Engineer: The site on the pyruvate dehydrogenase complex repressor, from Gammaproteobacteria, mixes greasy side chains with glutamines, acids and loop backbone. How does a helical minibinder of 87 residues cover the nonpolar parts while satisfying the polar ones?

Target sequence: MAYSKIRQPKLSDVIEQQLEFLILEGTLRPGEKLPPERELAKQFDVSRPSLREAIQRLEAKGLLLRRQGGGTFVQSSLWQSFSDPAGGAALRPS

Starting binder: SEERRRALLRRLEAFKRKLERIREENPELRPYARFIIKLVEFLMNYLARAEGESEEAAERRMDRIERTLGFHEEVMEELEEEAREAQ

The two are predicted to dock like this:
């Protein structure tokens, strides 16, 4: 019984948490374009399905944005300008 | 400062070695360890790219790396505990 209650975190959850932290800390900059999914999965040595799930969740949180013409972009400067009128949006329009 | 930068690099290297041990000793954690190893390598390269940035910007970059590293250390500790309890 106790064994059925212990769940290993999914790799997609770990990927999401780590990428979210990089975005919120500013290591991945607002407006930055992520590498294509296949290349990003190779860079971080993860399966494409696990990475795709993490990216989809980050999109749902408003931290990544899929643009017309393709590509996925880091998005926190637009939300930061709504939350911090003193600074963020004036520096880097997207 | 350069002293802080070198200390942070050594901390990243030490954590990478720990992750490599986890990868070898814990089959259930191997996918997580493989991912975090690549993330630590990314942070080490990011730290090493001192491209004439101001001292102020360098300190902020080191702050970010330090917080990111601490977060990863906590996540891996939690995963190790969960793997141990599942046995």
């Amino acid at each position: 019984m106790a064994y059925s209650k212990i769940r290993q975190p999914k790799l997609s959850d770990v990927i999401e948490q780590q990428l979210e932290f990089l975005i919120l800390e500013g290591t991945l900059r607002p407006g930055e374009k992520l590498p294509p999914e296949r290349e990003l999965a190779k860079q971080f040595d993860v399966s494409r399905p696990s990475l795709r799930e993490a990216i989809q969740r980050l999109e749902a949180k408003g931290l990544l944005l899929r643009r017309q013409g393709g590509g996925t972009f880091v998005q926190s400067s637009l939300w930061q300008s709504f939350s911090d009128p003193a600074g963020g949006a004036a520096l880097r329009p997207s | 400062s350069e002293e802080r930068r070198r200390a942070l690099l050594r901390r990243l290297e030490a954590f990478k070695r720990k992750l490599e041990r986890i990868r070898e000793e814990n089959p259930e954690l191997r996918p997580y360890a493989r991912f975090i190893i690549k993330l630590v390598e990314f942070l080490m390269n990011y730290l090493a790219r001192a491209e004439g940035e101001s001292e102020e910007a360098a300190e902020r970059r080191m702050d970010r790396i330090e917080r990111t590293l601490g977060f990863h250390e906590e996540v891996m500790e939690e995963l190790e505990e969960e793997a141990r309890e599942a046995q």

Analyst: It approaches with its second and third helices. All structures and outcomes here are computed predictions, with no assay behind them. Each step makes substitutions in the template, the best binder so far, and is compared with it.

Engineer: What about E28L with F42Q? In helix 2, binder Glu28 grazes target Gln8, and Phe42 rests on target Thr27.

Analyst: The calculation strongly disfavors the pair. No reliable complex emerges; glutamine may be a poor replacement for the ring's nonpolar surface.

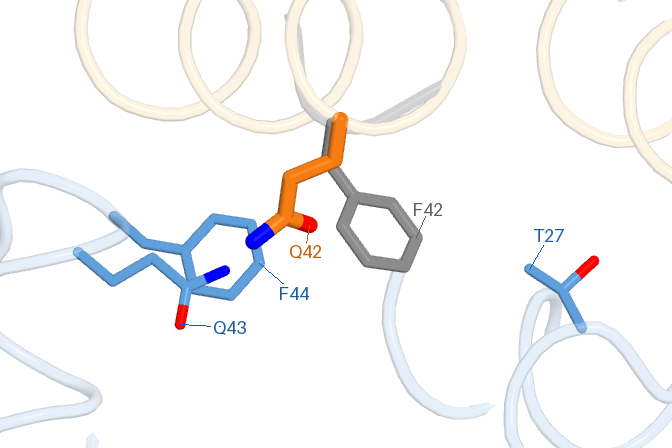
F42Q overlaid on the template's pose near target Thr27, Gln43 and Phe44, with the old side chain gray, the new one orange and target residues blue. Here and below, any dashes link polar atoms that lie close in one sampled model; a bond that most other predictions lack is treated as absent in the text.

Engineer: And E28Y with I36T? Binder Ile36, also in helix 2, contacts target Gln18.

Analyst: This variant is much less likely to bind, by the model. Its placement is uncertain, but threonine offers less nonpolar bulk and suits a helix less well.

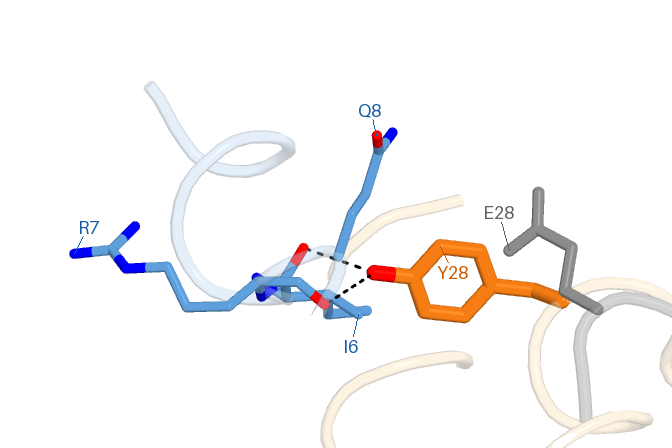
E28Y beside target Ile6, Arg7 and Gln8.

Engineer: R34F and L39V? On helix 2, Arg34 forms a salt bridge with target Asp45, while Leu39 meets target Gln18 and Phe44.

Analyst: They are predicted to be very damaging, leaving no dependable pose. Phenylalanine cannot pair with an acid and valine has a shorter reach, so either could be responsible.

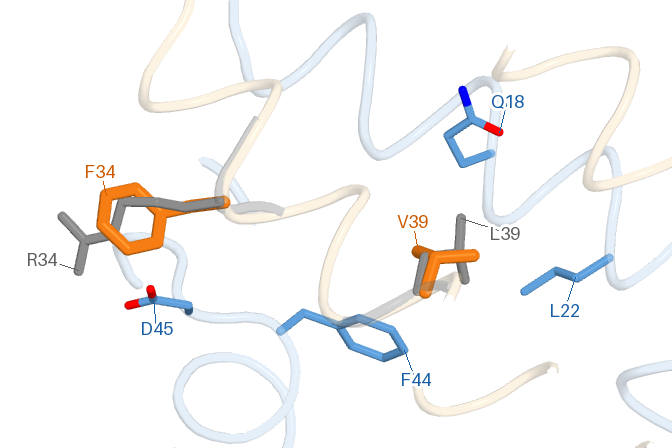
R34F and L39V overlaid on the template's pose near target Gln18, Leu22, Phe44 and Asp45.

Engineer: Y32W with A86M? Binder Tyr32, in helix 2, hydrogen-bonds to the target's Pro9 backbone and touches Pro9, Leu11 and Val14. Ala86, in helix 3, brushes target Ile6.

Analyst: Binding becomes far less likely, by the model. The arrangement is unresolved; tryptophan is larger and lacks the hydroxyl that presumably makes that bond.

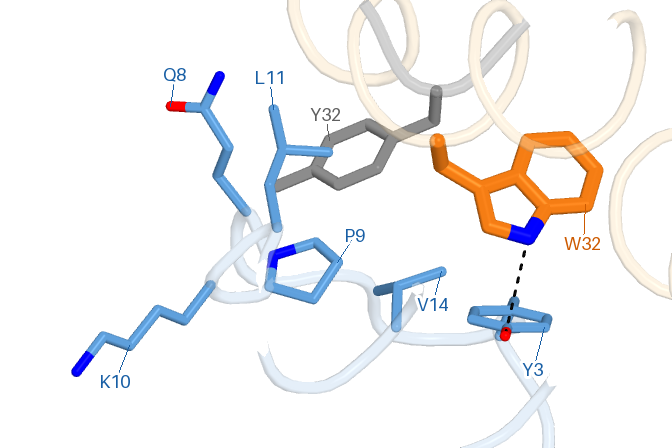
Y32W among target Tyr3, Gln8, Pro9, Lys10, Leu11 and Val14.

Engineer: F35E with R67Q? Phe35, in helix 2, nestles among target Val14, Ile15, Gln18, Phe44 and Val46. Arg67, in helix 3, forms a salt bridge with target Glu25.

Analyst: Both together are heavily disfavored by the calculation, with no trustworthy docking. Putting an acid in a greasy pocket and removing a charge pair are both plausible costs.

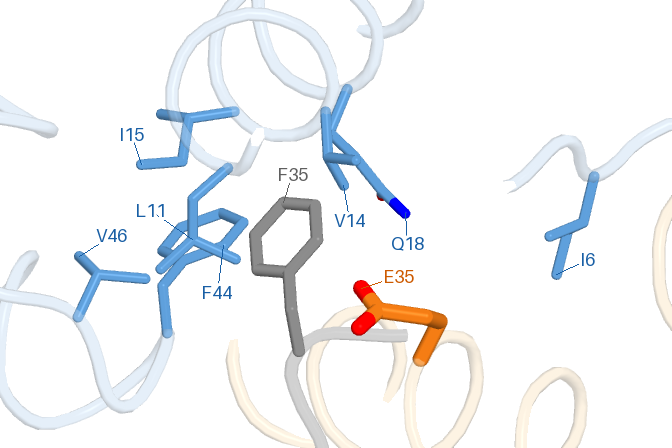
F35E near target Leu11, Val14, Ile15, Gln18, Phe44 and Val46.

Engineer: R67H with T68I? The neighboring binder Thr68 lies against target Phe21.

Analyst: The prediction is of severe damage, and the binder finds no clear position. Histidine, short and mostly neutral, probably cannot replace arginine opposite target Glu25.

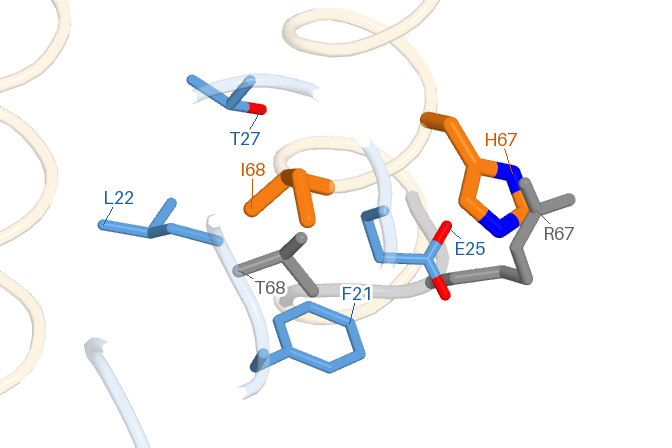
R67H and T68I near target Phe21, Leu22, Glu25 and Thr27.

Engineer: F42V and Y46F? Both original rings, on helix 2, touch target Thr27.

Analyst: The calculation disfavors this by a wide margin. Without a credible pose, I cannot separate the lost bulk from the lost hydroxyl.

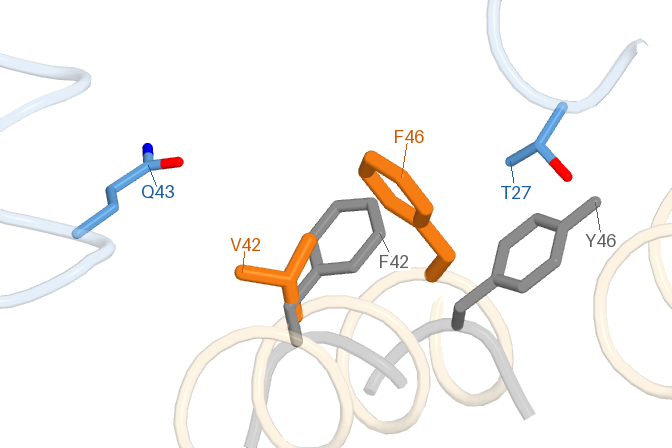
F42V and Y46F beside target Thr27 and Gln43.

Engineer: R64F with T68V? On helix 3, Arg64 lies along target Glu25 and Gly26, and Thr68 meets target Phe21.

Analyst: These are predicted to be highly damaging, and no firm complex appears. Both remove polar groups near an acidic residue, which may matter.

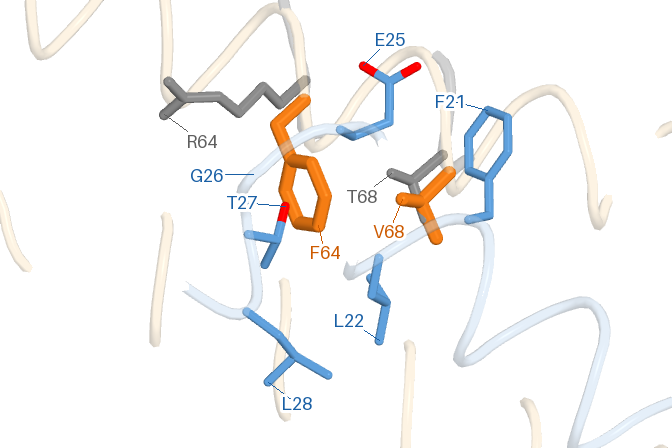
R64F and T68V overlaid on the template's pose near target Phe21, Leu22, Glu25, Gly26, Thr27 and Leu28.

Engineer: F35T with H72L? Besides the pocket ring, this replaces helix 3's His72, which hydrogen-bonds to target Gln18.

Analyst: By the model, that binder is much less likely to bind. Its pose is unsettled; threonine would underfill the pocket, and leucine's side chain cannot hydrogen-bond.

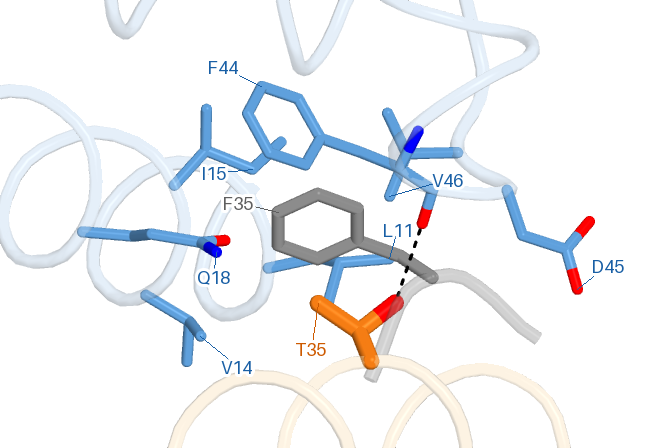
F35T near target Leu11, Val14, Ile15, Gln18, Phe44, Asp45 and Val46.

Engineer: F35L with R67H, again changing the pocket ring and the partner of target Glu25?

Analyst: It is sharply disfavored by the calculation, without a convincing pose. Leucine stays greasy but may fit poorly, though R67H could account for the loss alone.

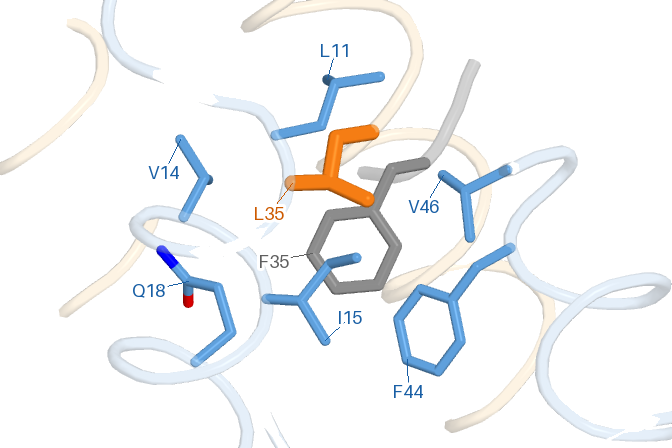
F35L among target Leu11, Val14, Ile15, Gln18, Phe44 and Val46.

Engineer: F71K and E82L? On helix 3, Phe71 contacts target Gln17, Gln18 and Phe21, while Glu82 skims target Arg7 and Pro9.

Analyst: This is predicted to be highly advantageous, and becomes the template. Lys71 keeps target Gln17 and Phe21, and Leu82 settles against target Gln8. Binder Tyr32 stops packing on Pro9 but retains its hydrogen bond. Lysine may suit a partly polar edge while leucine adds packing, but their contributions are not separated.

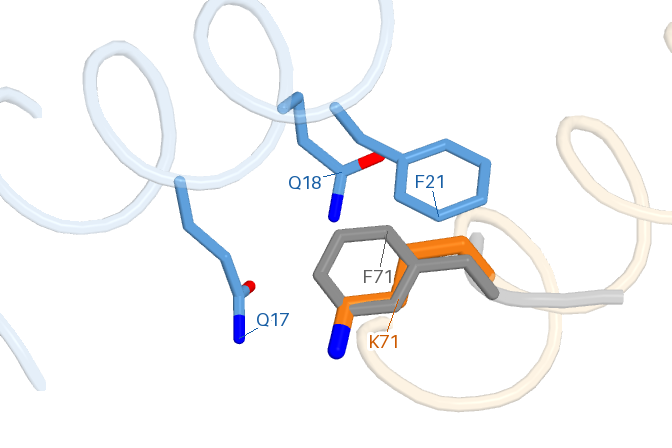
F71K beside target Gln17, Gln18 and Phe21.

Engineer: From there, P31A with L82M? Pro31, in helix 2, just reaches target Leu11, and Leu82 has that Gln8 contact.

Analyst: The calculation weighs heavily against them, and the placement becomes unreliable. Losing proline might alter the helix's local shape, or methionine might pack less snugly.

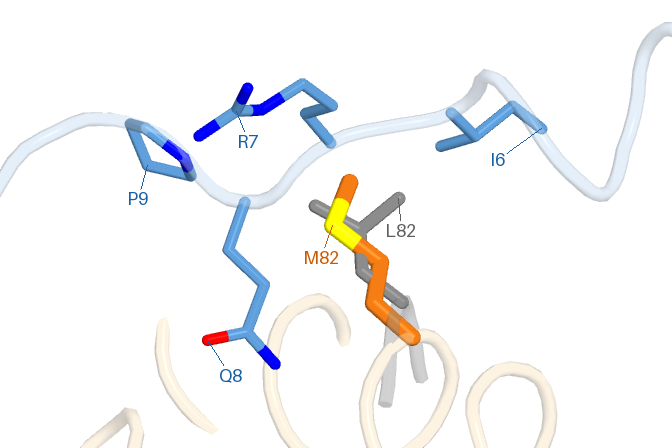
L82M overlaid on the template's pose near target Ile6, Arg7, Gln8 and Pro9.

Engineer: Y32S with E85F? Tyr32 holds the target's Pro9 backbone, Leu11 and Val14; Glu85, in helix 3, grazes target Ile6.

Analyst: Binding is far less likely, by the model. Ser32 keeps only Val14. Phe85 packs against target Tyr3 and makes a backbone hydrogen bond to it, and binder Pro31 and Ile36 gain contacts, but Arg34 and Leu82 lose packing. The gains apparently cannot make up for the losses.

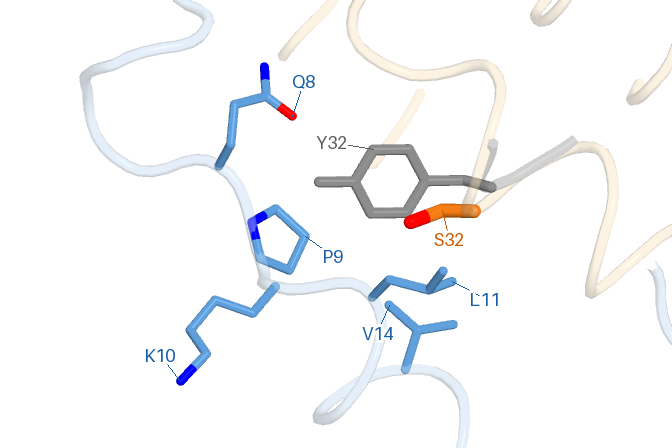
Y32S near target Gln8, Pro9, Lys10, Leu11 and Val14.

Engineer: Y32N with A83R? Binder Ala83, in helix 3, only brushes target Gln8.

Analyst: Major damage is predicted, with no well-defined complex. Asparagine can hydrogen-bond, but probably lacks tyrosine's reach and packing surface.

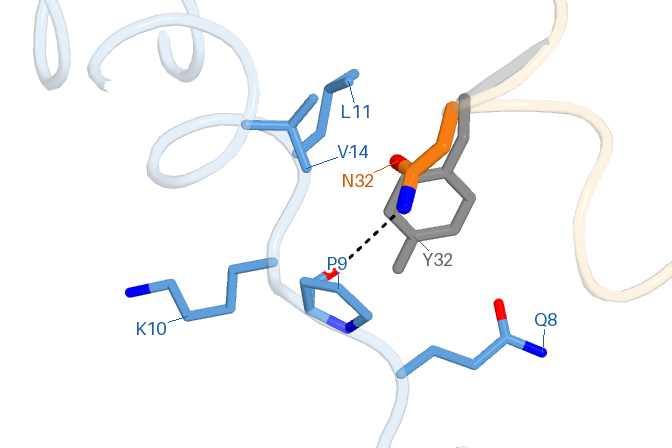
Y32N near target Gln8, Pro9, Lys10, Leu11 and Val14.

Engineer: F35Y with L79M? Phe35 occupies the pocket, and Leu79, in helix 3, touches target Gln8 and Pro9.

Analyst: The pair is strongly disfavored by the calculation. The pose is doubtful; burying a hydroxyl could be costly, although methionine may contribute.

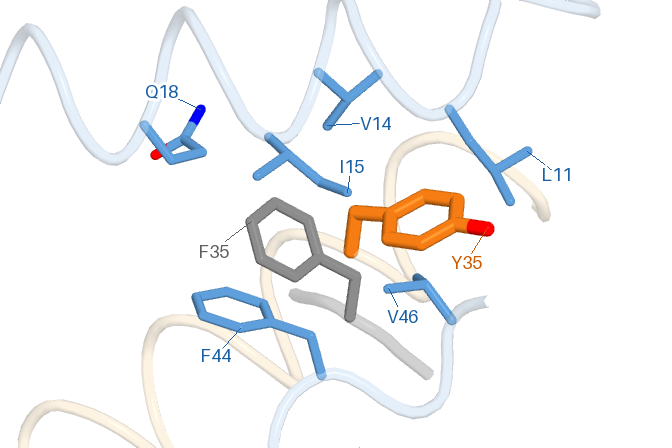
F35Y among target Leu11, Val14, Ile15, Gln18, Phe44 and Val46.

Engineer: N26S with A83D? Binder Asn26 sits in a loop without lasting target contact, and Ala83 is barely within reach of target Gln8.

Analyst: This one is more likely to bind, by the model, and both substitutions enter the template. Ser26 still has no lasting contact and Asp83 only grazes Gln8, so the contacts do not explain the gain.

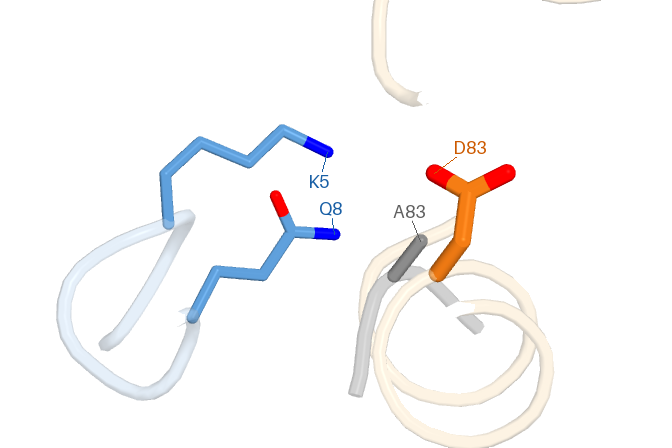
A83D near target Lys5 and Gln8.

Engineer: R67F with L79Y? Arg67 pairs with target Glu25, and Leu79 rests on target Pro9.

Analyst: They are predicted to be very damaging. Each ring touches the same partner, but the salt bridge disappears and binder Leu82 leaves target Gln8. Contact alone seems insufficient opposite the acid, and tyrosine may disturb nearby packing.

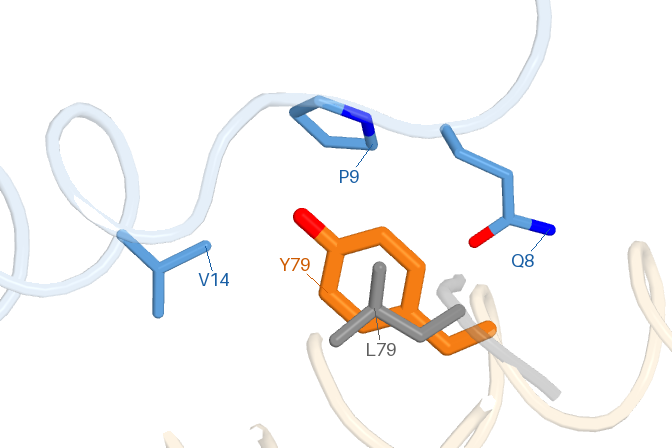
L79Y beside target Gln8, Pro9 and Val14.

Engineer: R34K with L82E? Arg34 pairs with target Asp45, and Leu82 leans on target Gln8.

Analyst: The calculation disfavors this greatly. The pose shifts, Lys34 touches Asp45 without a salt bridge, and Glu82 meets target Ile6 instead. Keeping the charge may not preserve arginine's geometry, but reversing E82L could also be the cause.

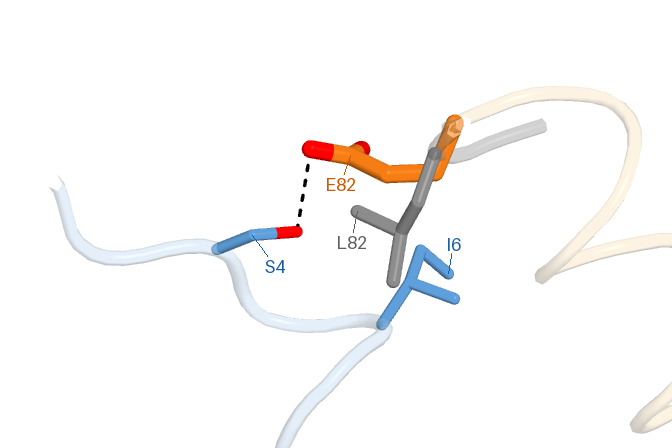
L82E near target Ser4 and Ile6, with the template laid onto the variant's pose.

Engineer: Y32H with H72Y? The original residues hydrogen-bond to the target's Pro9 backbone and Gln18, respectively.

Analyst: This variant is far less likely to bind, by the model. In a shifted pose, His32 keeps its bond and Leu11 but loses Val14, while Tyr72 touches Gln18 without bonding. Binder Lys38 and Phe42 lose target Gln43 and Leu28. Ring size and bonding geometry probably both matter.

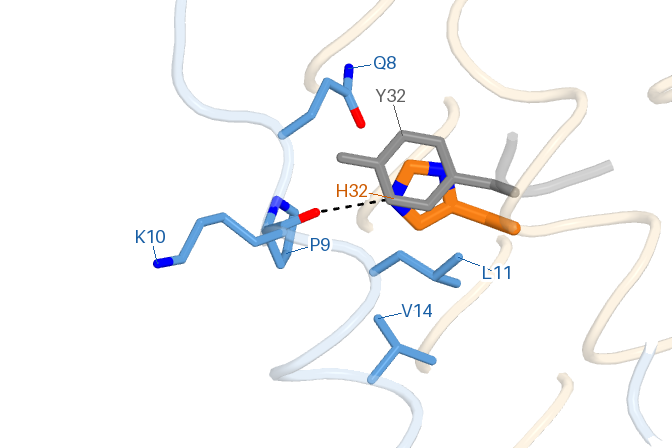
Y32H near target Gln8, Pro9, Lys10, Leu11 and Val14.

Engineer: Which design comes out best overall?

Analyst: The one carrying N26S, F71K, E82L and A83D. It is strongly favored over the start, with a confidently predicted interface.

Final binder: SEERRRALLRRLEAFKRKLERIREESPELRPYARFIIKLVEFLMNYLARAEGESEEAAERRMDRIERTLGKHEEVMEELEELDREAQ

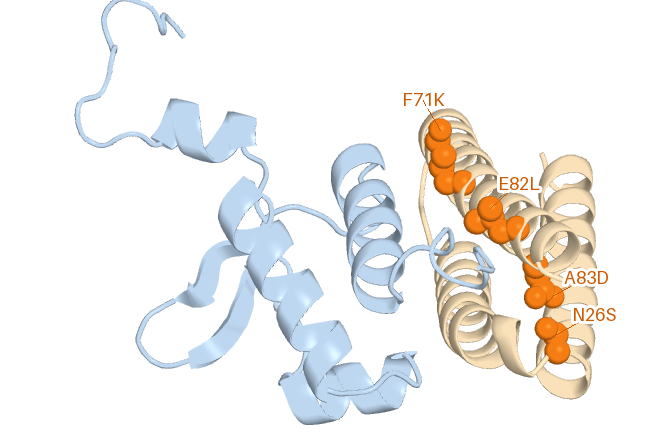
The whole final complex, with the target pale blue, the binder pale orange and side chains that differ from the start as orange spheres.

Engineer: So what does this target want?

Analyst: The predictions favor a nonpolar center with well-placed polar partners, though paired substitutions leave individual roles inferred. Binder Phe35 fills the pocket around target Val14, Ile15, Phe44 and Val46, supported by Leu39, while Phe42 and Tyr46 cover target Thr27. Binder Tyr32 and His72 hydrogen-bond to the target's Pro9 backbone and Gln18. Arginines at 34 and 67 pair with target Asp45 and Glu25. Along helix 3, the favored combination places lysine at 71 against target Phe21, and leucines at 79 and 82 against target Pro9 and Gln8. The predictions argue against shrinking the pocket ring or making it polar, replacing Tyr32, and trading salt bridges or hydrogen bonds for mere contact.